# Minibinder variants against GreA

The target was the bacterial transcription elongation factor GreA, which helps stalled RNA polymerase resume transcription. The binder was a 66-residue miniprotein with three helices and a C-terminal loop. All structures and changes in binding described here were predicted by computation, and none was measured.

Target sequence: MNKTPFTKQGYENLVNEQKELTKTRVDAVANLKTAREMGDLSENAAYRVARSKLSSVDRRLRFLTKILDNAYIMKVDFKGIVDVGCLVTVETNTANQTYQIVNSHESDIANGKISYYSPVGRALIGKRVNDVFEVTTPNGKISYKIKEIKIAS

Starting binder sequence: MTADELEEEMIEIAKEFFKFMEAGNKKKAKKKVKKFEKVYKEYKKLTGESMDELIERVMENIPPNQ

Predicted structure:
């Protein structure tokens, strides 16, 4: 199975979620036991919602384990080329924007973190400062010029 | 109330149930169960949907870390 790159922060965020959900699971198990005692023999909505909650926690934990088992932290070896983990400042028709290229599990458009699988992310990989290129997005074609490439600290 | 409105109410009741369970307040948690079941009876009249099908969807609206 191929390993996938993460930024250090993105990896640590998922590890922290896993730790927090492990704590939540302790409460979810206790709540299930209590809810079983609340209902009558025939119908127990409390038990059903509590069991569904535990199932949801376990599903997320299994998903996180799979992702983390296949993850590695990308060490950026900067050679003037955009790669995963880089901070890239581009000029568009309307404004300068700074993106960080990340794994899809770390995407956060509001904070400028875009997936290397996205149209913009794929187009940025391999570019150098002053490169000009165009990306077709669902909203139309956008022209970019690369202004700056930095290593995220 | 519409079926959508009743479903939103049941989502909020489920959130409150877990809040009281986490606080150790079994008495208030049990009151929320009774309210949920009352709203569900009305919901079932409109939709015919089983409690199991509904709860699956209600719980999809409650993040695992809540």
């Amino acid at each position: 199975m191929n390993k996938t790159p993460f930024t250090k922060q993105g990896y640590e965020n998922l590890v922290n979620e896993q730790k927090e959900l492990t704590k939540t699971r302790v409460d979810a198990v206790a709540n299930l036991k209590t809810a079983r005692e609340m209902g009558d023999l025939s119908e127990n909505a409390a038990y059903r919602v509590a069991r569904s909650k535990l199932s949801s926690v376990d599903r997320r934990l299994r998903f996180l384990t799979k992702i983390l088992d296949n993850a590695y932290i990308m060490k950026v070896d900067f050679k003037g080329i955009v790669d995963v983990g880089c901070l890239v400042t581009v000029e568009t028709n309307t404004a300068n924007q700074t993106y960080q290229i990340v794994n899809s599990h770390e995407s956060d458009i509001a904070n400028g973190k875009i997936s290397y699988y996205s149209p913009v992310g794929r187009a940025l990989i391999g570019k150098r400062v002053n490169d000009v290129f165009e990306v077709t997005t669902p909203n139309g074609k956008i022209s970019y010029k690369i202004k700056e490439i930095k290593i995220a600290s | 109330m519409t079926a959508d409105e009743l479903e939103e109410e049941m989502i909020e009741i489920a959130k409150e149930f877990f809040k009281f369970m986490e606080a150790g307040n079994k008495k208030k948690a049990k009151k929320k169960v009774k309210k949920f079941e009352k709203v569900y009876k009305e919901y079932k009249k409109l939709t015919g949907e089983s409690m199991d099908e509904l709860i699956e969807r209600v719980m999809e609206n409650i993040p695992p870390n809540q």

The site was a mostly helical stretch of GreA running from Glu20 to Arg60. It included a nonpolar patch formed by Met38, Ala45, Ala46, Val49 and Ala50, polar residues such as Asn31 and Thr34, and the basic side chains of Arg48, Arg51 and Lys53. Each variant was made from, and compared with, the best design up to that point, called the parent.

Variant 1. Put simply, E22N was predicted to make the binder stick to the target more tightly. Glu22, in the binder's first helix, had made no lasting contact, whereas Asn22 formed a hydrogen bond with target Asn31. A neutral amide can both donate and accept hydrogen bonds, which probably suited this partner and outweighed the loss of packing between binder Lys26 and target Met38. The change was carried forward.

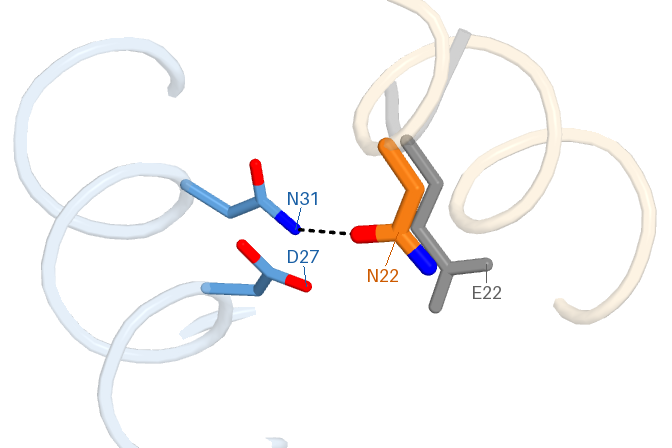
E22N beside target Asp27 and Asn31, with the old side chain in gray, the new one in orange and target residues in blue, as in all the close-ups. Each close-up shows one of several predicted models, with close polar atoms joined by dashes; a bond that most other predictions lack is treated as absent in the text.

Variant 2. For V33E, the predicted verdict on binding was strongly unfavorable. Val33, in the binder's second helix, had rested against target Ala46, and with glutamate there the complex could not be modelled with confidence. The likely cause was a longer, charged side chain pressed against a nonpolar surface that could not compensate it for lost water. The parent was kept.

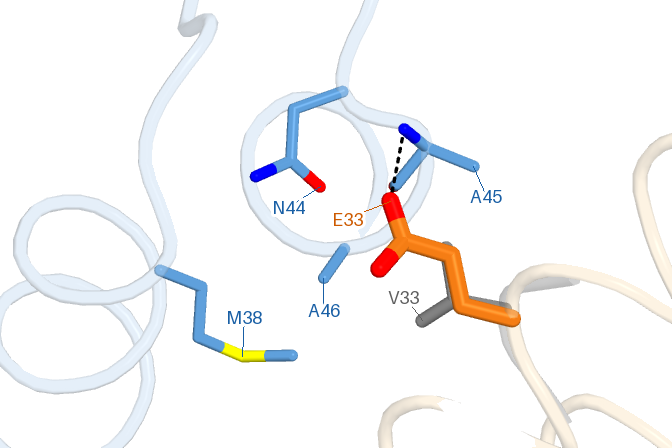
V33E with target Met38, Asn44, Ala45 and Ala46.

Variant 3. The P63L variant looked like a worse binder than the parent in the prediction. Pro63, in the binder's terminal loop, had only grazed target Lys53, while Leu63 packed against target Ser56 and Val57. However, neighboring Pro64 lost both its backbone hydrogen bond to Lys53 and its packing on Val57, and binder Glu37 lost its hydrogen bond to the backbone of target Ala45. The rigid proline may have been holding the loop in a useful shape. The change was dropped.

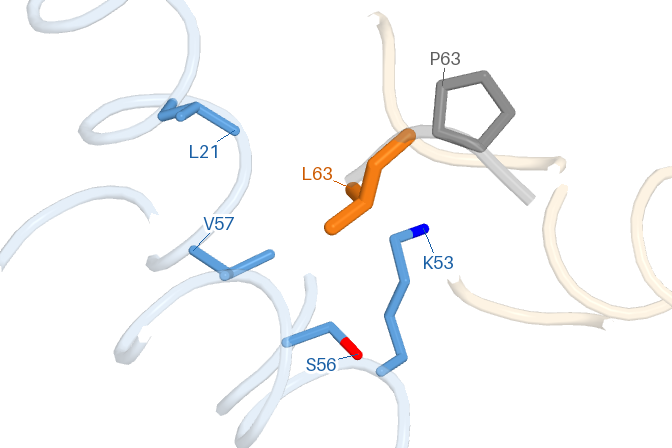
P63L with target Leu21, Lys53, Ser56 and Val57.

Variant 4. In comparison to the parent, the binder carrying V33A showed a predicted gain in affinity. Alanine packed against target Ala46 as valine had, and in the third helix binder Asp52 gained a salt bridge to target Arg51. The smaller side chain may have let the binder settle more closely, and alanine also favors helices more than valine does. This variant became the parent.

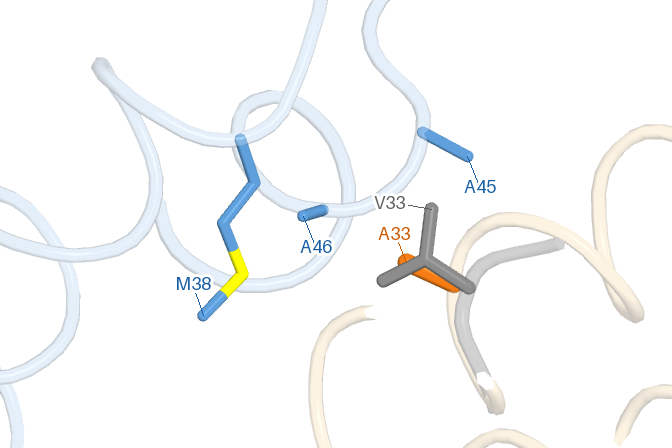
V33A with target Met38, Ala45 and Ala46.

Variant 5. Together, F18Y and A33S made the modelled binder hold the target far less tightly. Phe18, in the first helix, had packed against target Val49, Ala50 and Lys53. Tyr18 lost the Ala50 contact but hydrogen-bonded to the backbone of Val49. Ser33 stayed against target Ala46 and bonded to its backbone, and binder Met59 gained packing on Val49. Burying hydroxyl groups on this nonpolar patch may have cost more than the new bonds returned, although neither change was tested alone. Both were discarded.

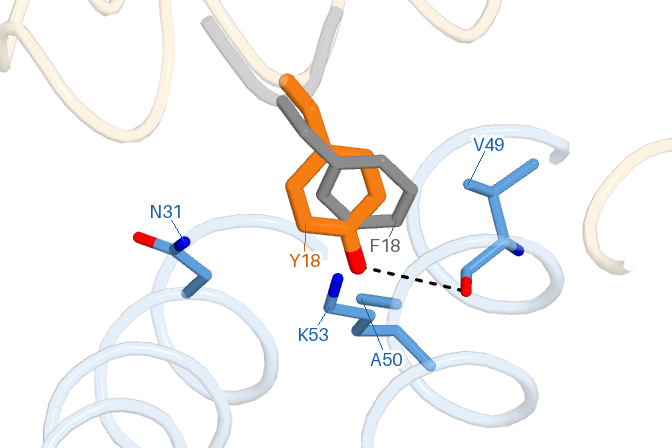
F18Y with target Asn31, Val49, Ala50 and Lys53.

Variant 6. Looking at M51R with D52Y, the computed verdict was very unfavorable. In the binder's third helix, Met51 had packed against target Ala45 and Arg48, and Asp52 had formed salt bridges with target Arg48 and Arg51. The variant gave no reliable binding arrangement. Adding a positive charge and removing a negative one beside these arginines plausibly caused repulsion, but the effects of the two changes could not be separated. The parent stood.

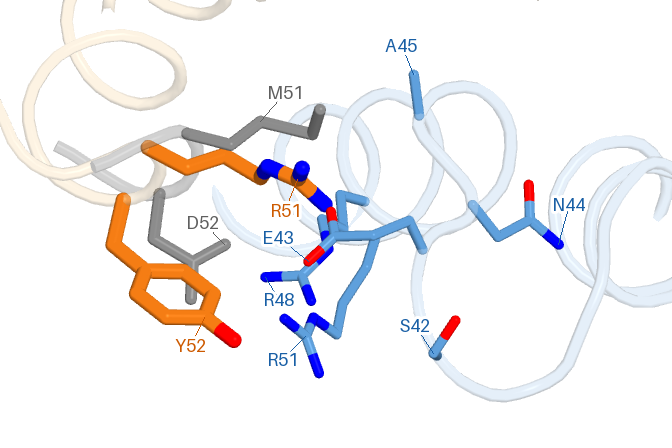
M51R and D52Y, laid onto the parent's pose, with target Ser42, Glu43, Asn44, Ala45, Arg48 and Arg51.

Variant 7. The variant with F17D and K26Q was predicted to be a much worse binder than the parent. Phe17, in the binder's first helix, had covered target Ala46 and Val49, and Lys26, in the second, had lain against target Thr34. After the changes, the binder's position on the target was uncertain. Replacing an aromatic ring with a short acid on the nonpolar patch seemed the likelier cause, though it was not isolated. Neither change was kept.

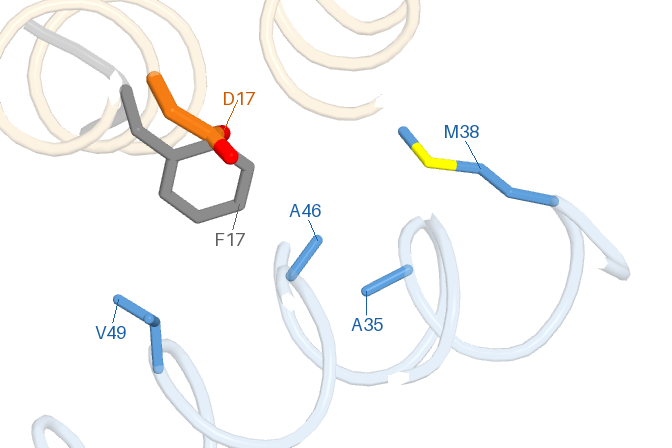
F17D with target Ala35, Met38, Ala46 and Val49.

Variant 8. Relative to the parent, the binder carrying K26D showed essentially no change in predicted affinity. Lys26 had packed against target Thr34, and Asp26 touched target Met38 instead. Tolerance of a charge reversal suggested that this position contributed little, and pointed further toward F17D as the problem in variant 7. Lys26 was retained.

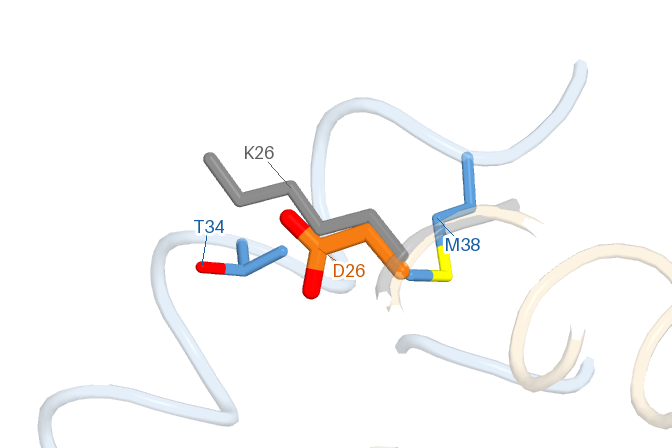
K26D with target Thr34 and Met38.

Variant 9. In short, M21V with F36Q was expected to make the binder stick far less tightly. Met21, in the binder's first helix, had reached across target Asn31, Thr34, Ala35 and Met38, while Phe36, in the second, had packed against target Ala45 and Val49. No dependable complex emerged for the variant. Valine is shorter than methionine and glutamine is more polar than phenylalanine, so either could have undone the nonpolar packing. Both were dropped.

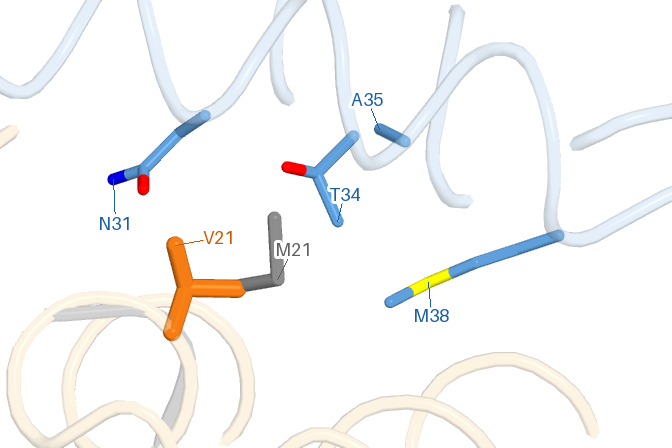
M21V, laid onto the parent's pose, with target Asn31, Thr34, Ala35 and Met38.

Variant 10. For M59E, the modelled effect on binding was strongly unfavorable. Met59, in the binder's third helix, had packed against target Ser52 and Lys53, and the glutamate variant could not be placed confidently on the target. An acid might seem a good partner for lysine, but much of a lysine side chain is hydrocarbon, and nonpolar packing was probably what mattered here. The parent was unchanged.

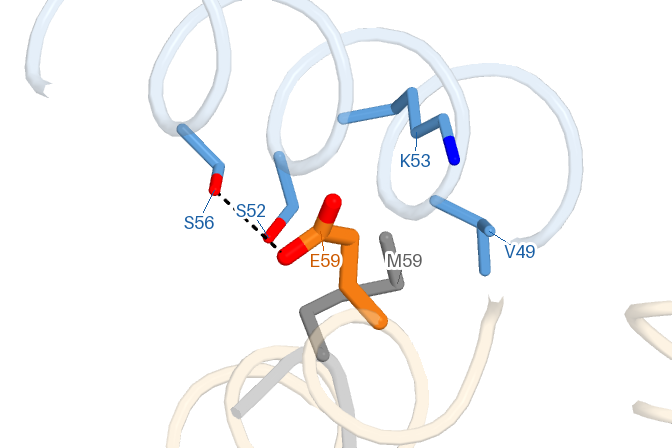
M59E with target Val49, Ser52, Lys53 and Ser56.

Variant 11. The D52N variant looked like neither a better nor a worse binder than the parent in the prediction. Binder Asp52 had formed salt bridges with target Arg48 and Arg51, whereas Asn52 made a hydrogen bond to Arg48. The negative charge thus appeared dispensable, perhaps because salt bridges exposed to water often add little net stability. Asp52 stayed.

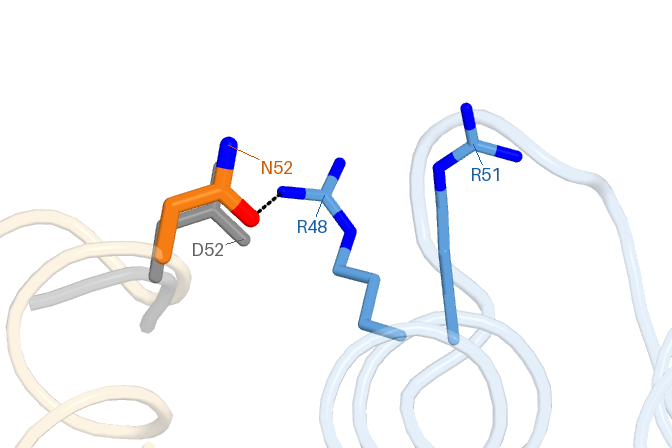
D52N with target Arg48 and Arg51.

Variant 12. Compared with the parent, the binder carrying I55V had about the same computed affinity. Val55, in the third helix, packed against target Arg48 and Val49 just as isoleucine had, and binder Met59 gained a contact with Val49. The slightly smaller side chain seemed sufficient to cover this surface. The change was not carried forward.

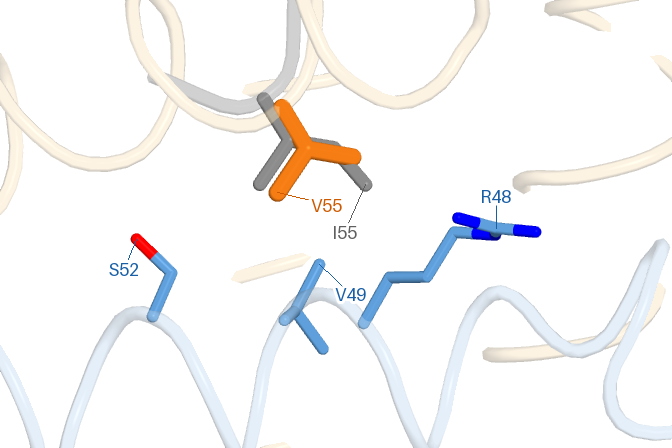
I55V with target Arg48, Val49 and Ser52.

Variant 13. Put simply, F20H left the binder predicted to stick to the target much as before. Neither phenylalanine nor histidine at this position in the first helix made a persistent contact with GreA, which probably explained the indifference. Phe20 was kept.

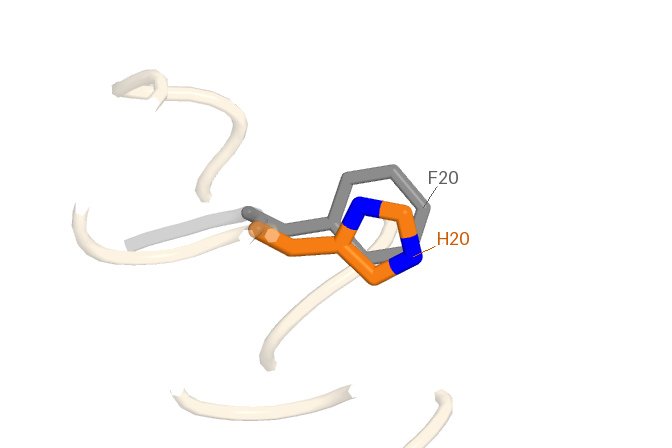
F20H, with no target residue close enough to be drawn.

Variant 14. Looking at D52L with I55L, the predicted verdict was neutral. Binder Leu52 gave up the salt bridges to target Arg48 and Arg51, while Leu55 kept the packing on Arg48 and Val49 and extended it to target Ser52. Elsewhere, binder Lys26 and Lys30 gained contacts with target Met38, and binder Met59 with target Ser56, but binder Phe36, Glu37 and Met51 lost theirs with target Ala45. These gains and losses may have roughly cancelled. The parent was retained.

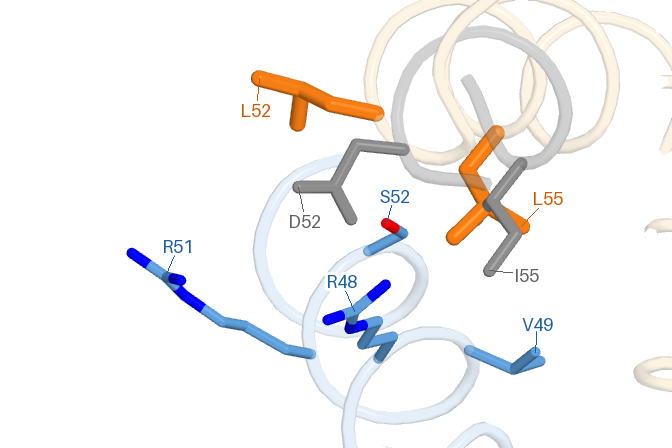
I55L and D52L with target Arg48, Val49, Arg51 and Ser52.

Variant 15. The M21Y variant looked, in the model, like a far worse binder than the parent. Binder Met21 had fitted against target Asn31, Thr34, Ala35 and Met38, and tyrosine left the binder without a trustworthy placement. A bulky, rigid ring probably could not follow a surface that flexible methionine could. With variant 9, this suggested a need for the right shape, though only here was position 21 changed alone. The change was discarded.

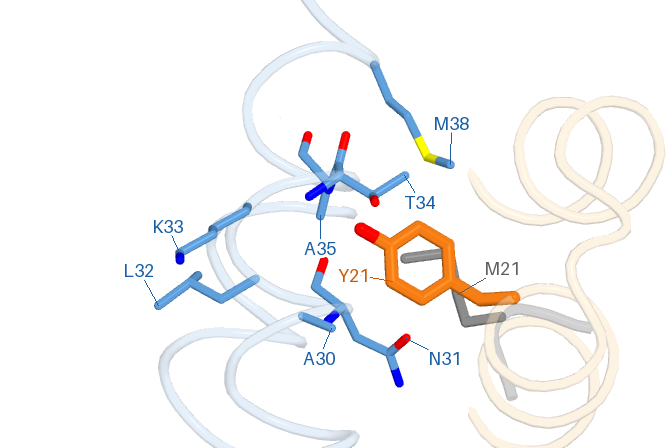
M21Y, laid onto the parent's pose, with target Ala30, Asn31, Leu32, Lys33, Thr34, Ala35 and Met38.

Variant 16. In comparison to the parent, the binder carrying F18L and Q66M showed a gain in predicted affinity. Binder Leu18 kept phenylalanine's packing on target Val49 and Lys53 but no longer touched Ala50. At the end of the binder's loop, Met66 made the same backbone hydrogen bond to Lys53 as glutamine had. These contacts did not explain the gain, and neither change could be credited alone. Both were carried forward.

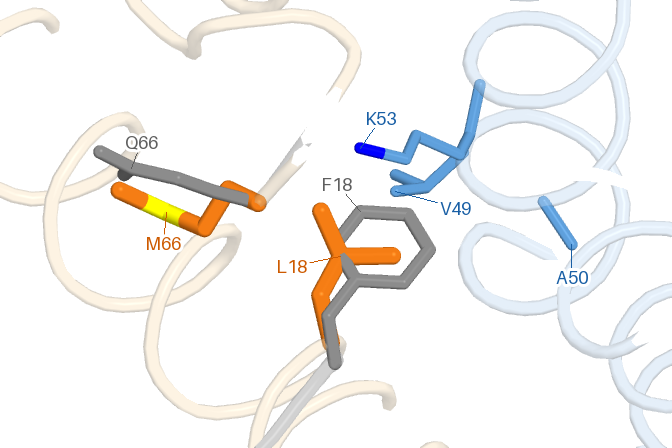
F18L and Q66M with target Val49, Ala50 and Lys53.

Variant 16 was the best design overall. It carried F18L, E22N, V33A and Q66M, had a confidently modelled interface, and was predicted to bind far better than the starting design.

Final binder sequence: MTADELEEEMIEIAKEFLKFMNAGNKKKAKKKAKKFEKVYKEYKKLTGESMDELIERVMENIPPNM

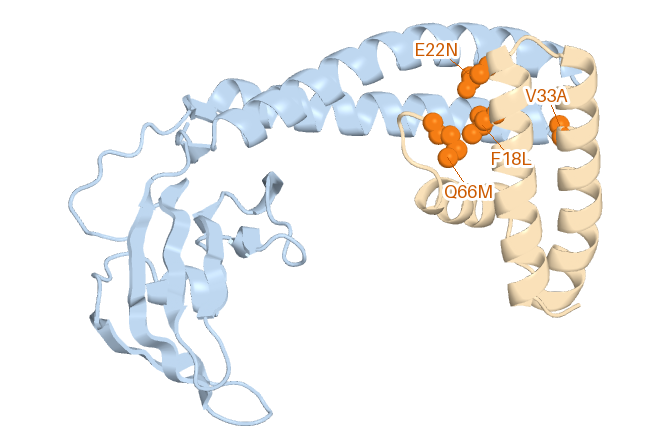
The whole final complex, with the target in pale blue, the binder in pale orange and the side chains that differ from the start as orange spheres.

Overall, the predictions favored nonpolar cover for GreA's Ala45, Ala46 and Val49 and the adjoining Arg48 and Lys53. The binder supplied this through Phe17, Leu18, Phe36, Met51 and an aliphatic residue at 55, although the first four were changed only in pairs with other substitutions. Single changes favored a small alanine at binder position 33 against target Ala46, a flexible methionine at 21 against Thr34 and Met38, and methionine at 59 against Ser52 and Lys53. They also favored a neutral amide at 22 to pair with target Asn31, and proline at 63 in the loop beside Lys53. Binder positions 20, 26 and 52 tolerated the single changes tried.

The predictions argued against acids at binder positions 33 and 59, a large ring at 21, and leucine at 63. Less directly, they disfavored charged or polar groups on the nonpolar patch, even when those groups made new hydrogen bonds, and added positive charge beside target Arg48 and Arg51.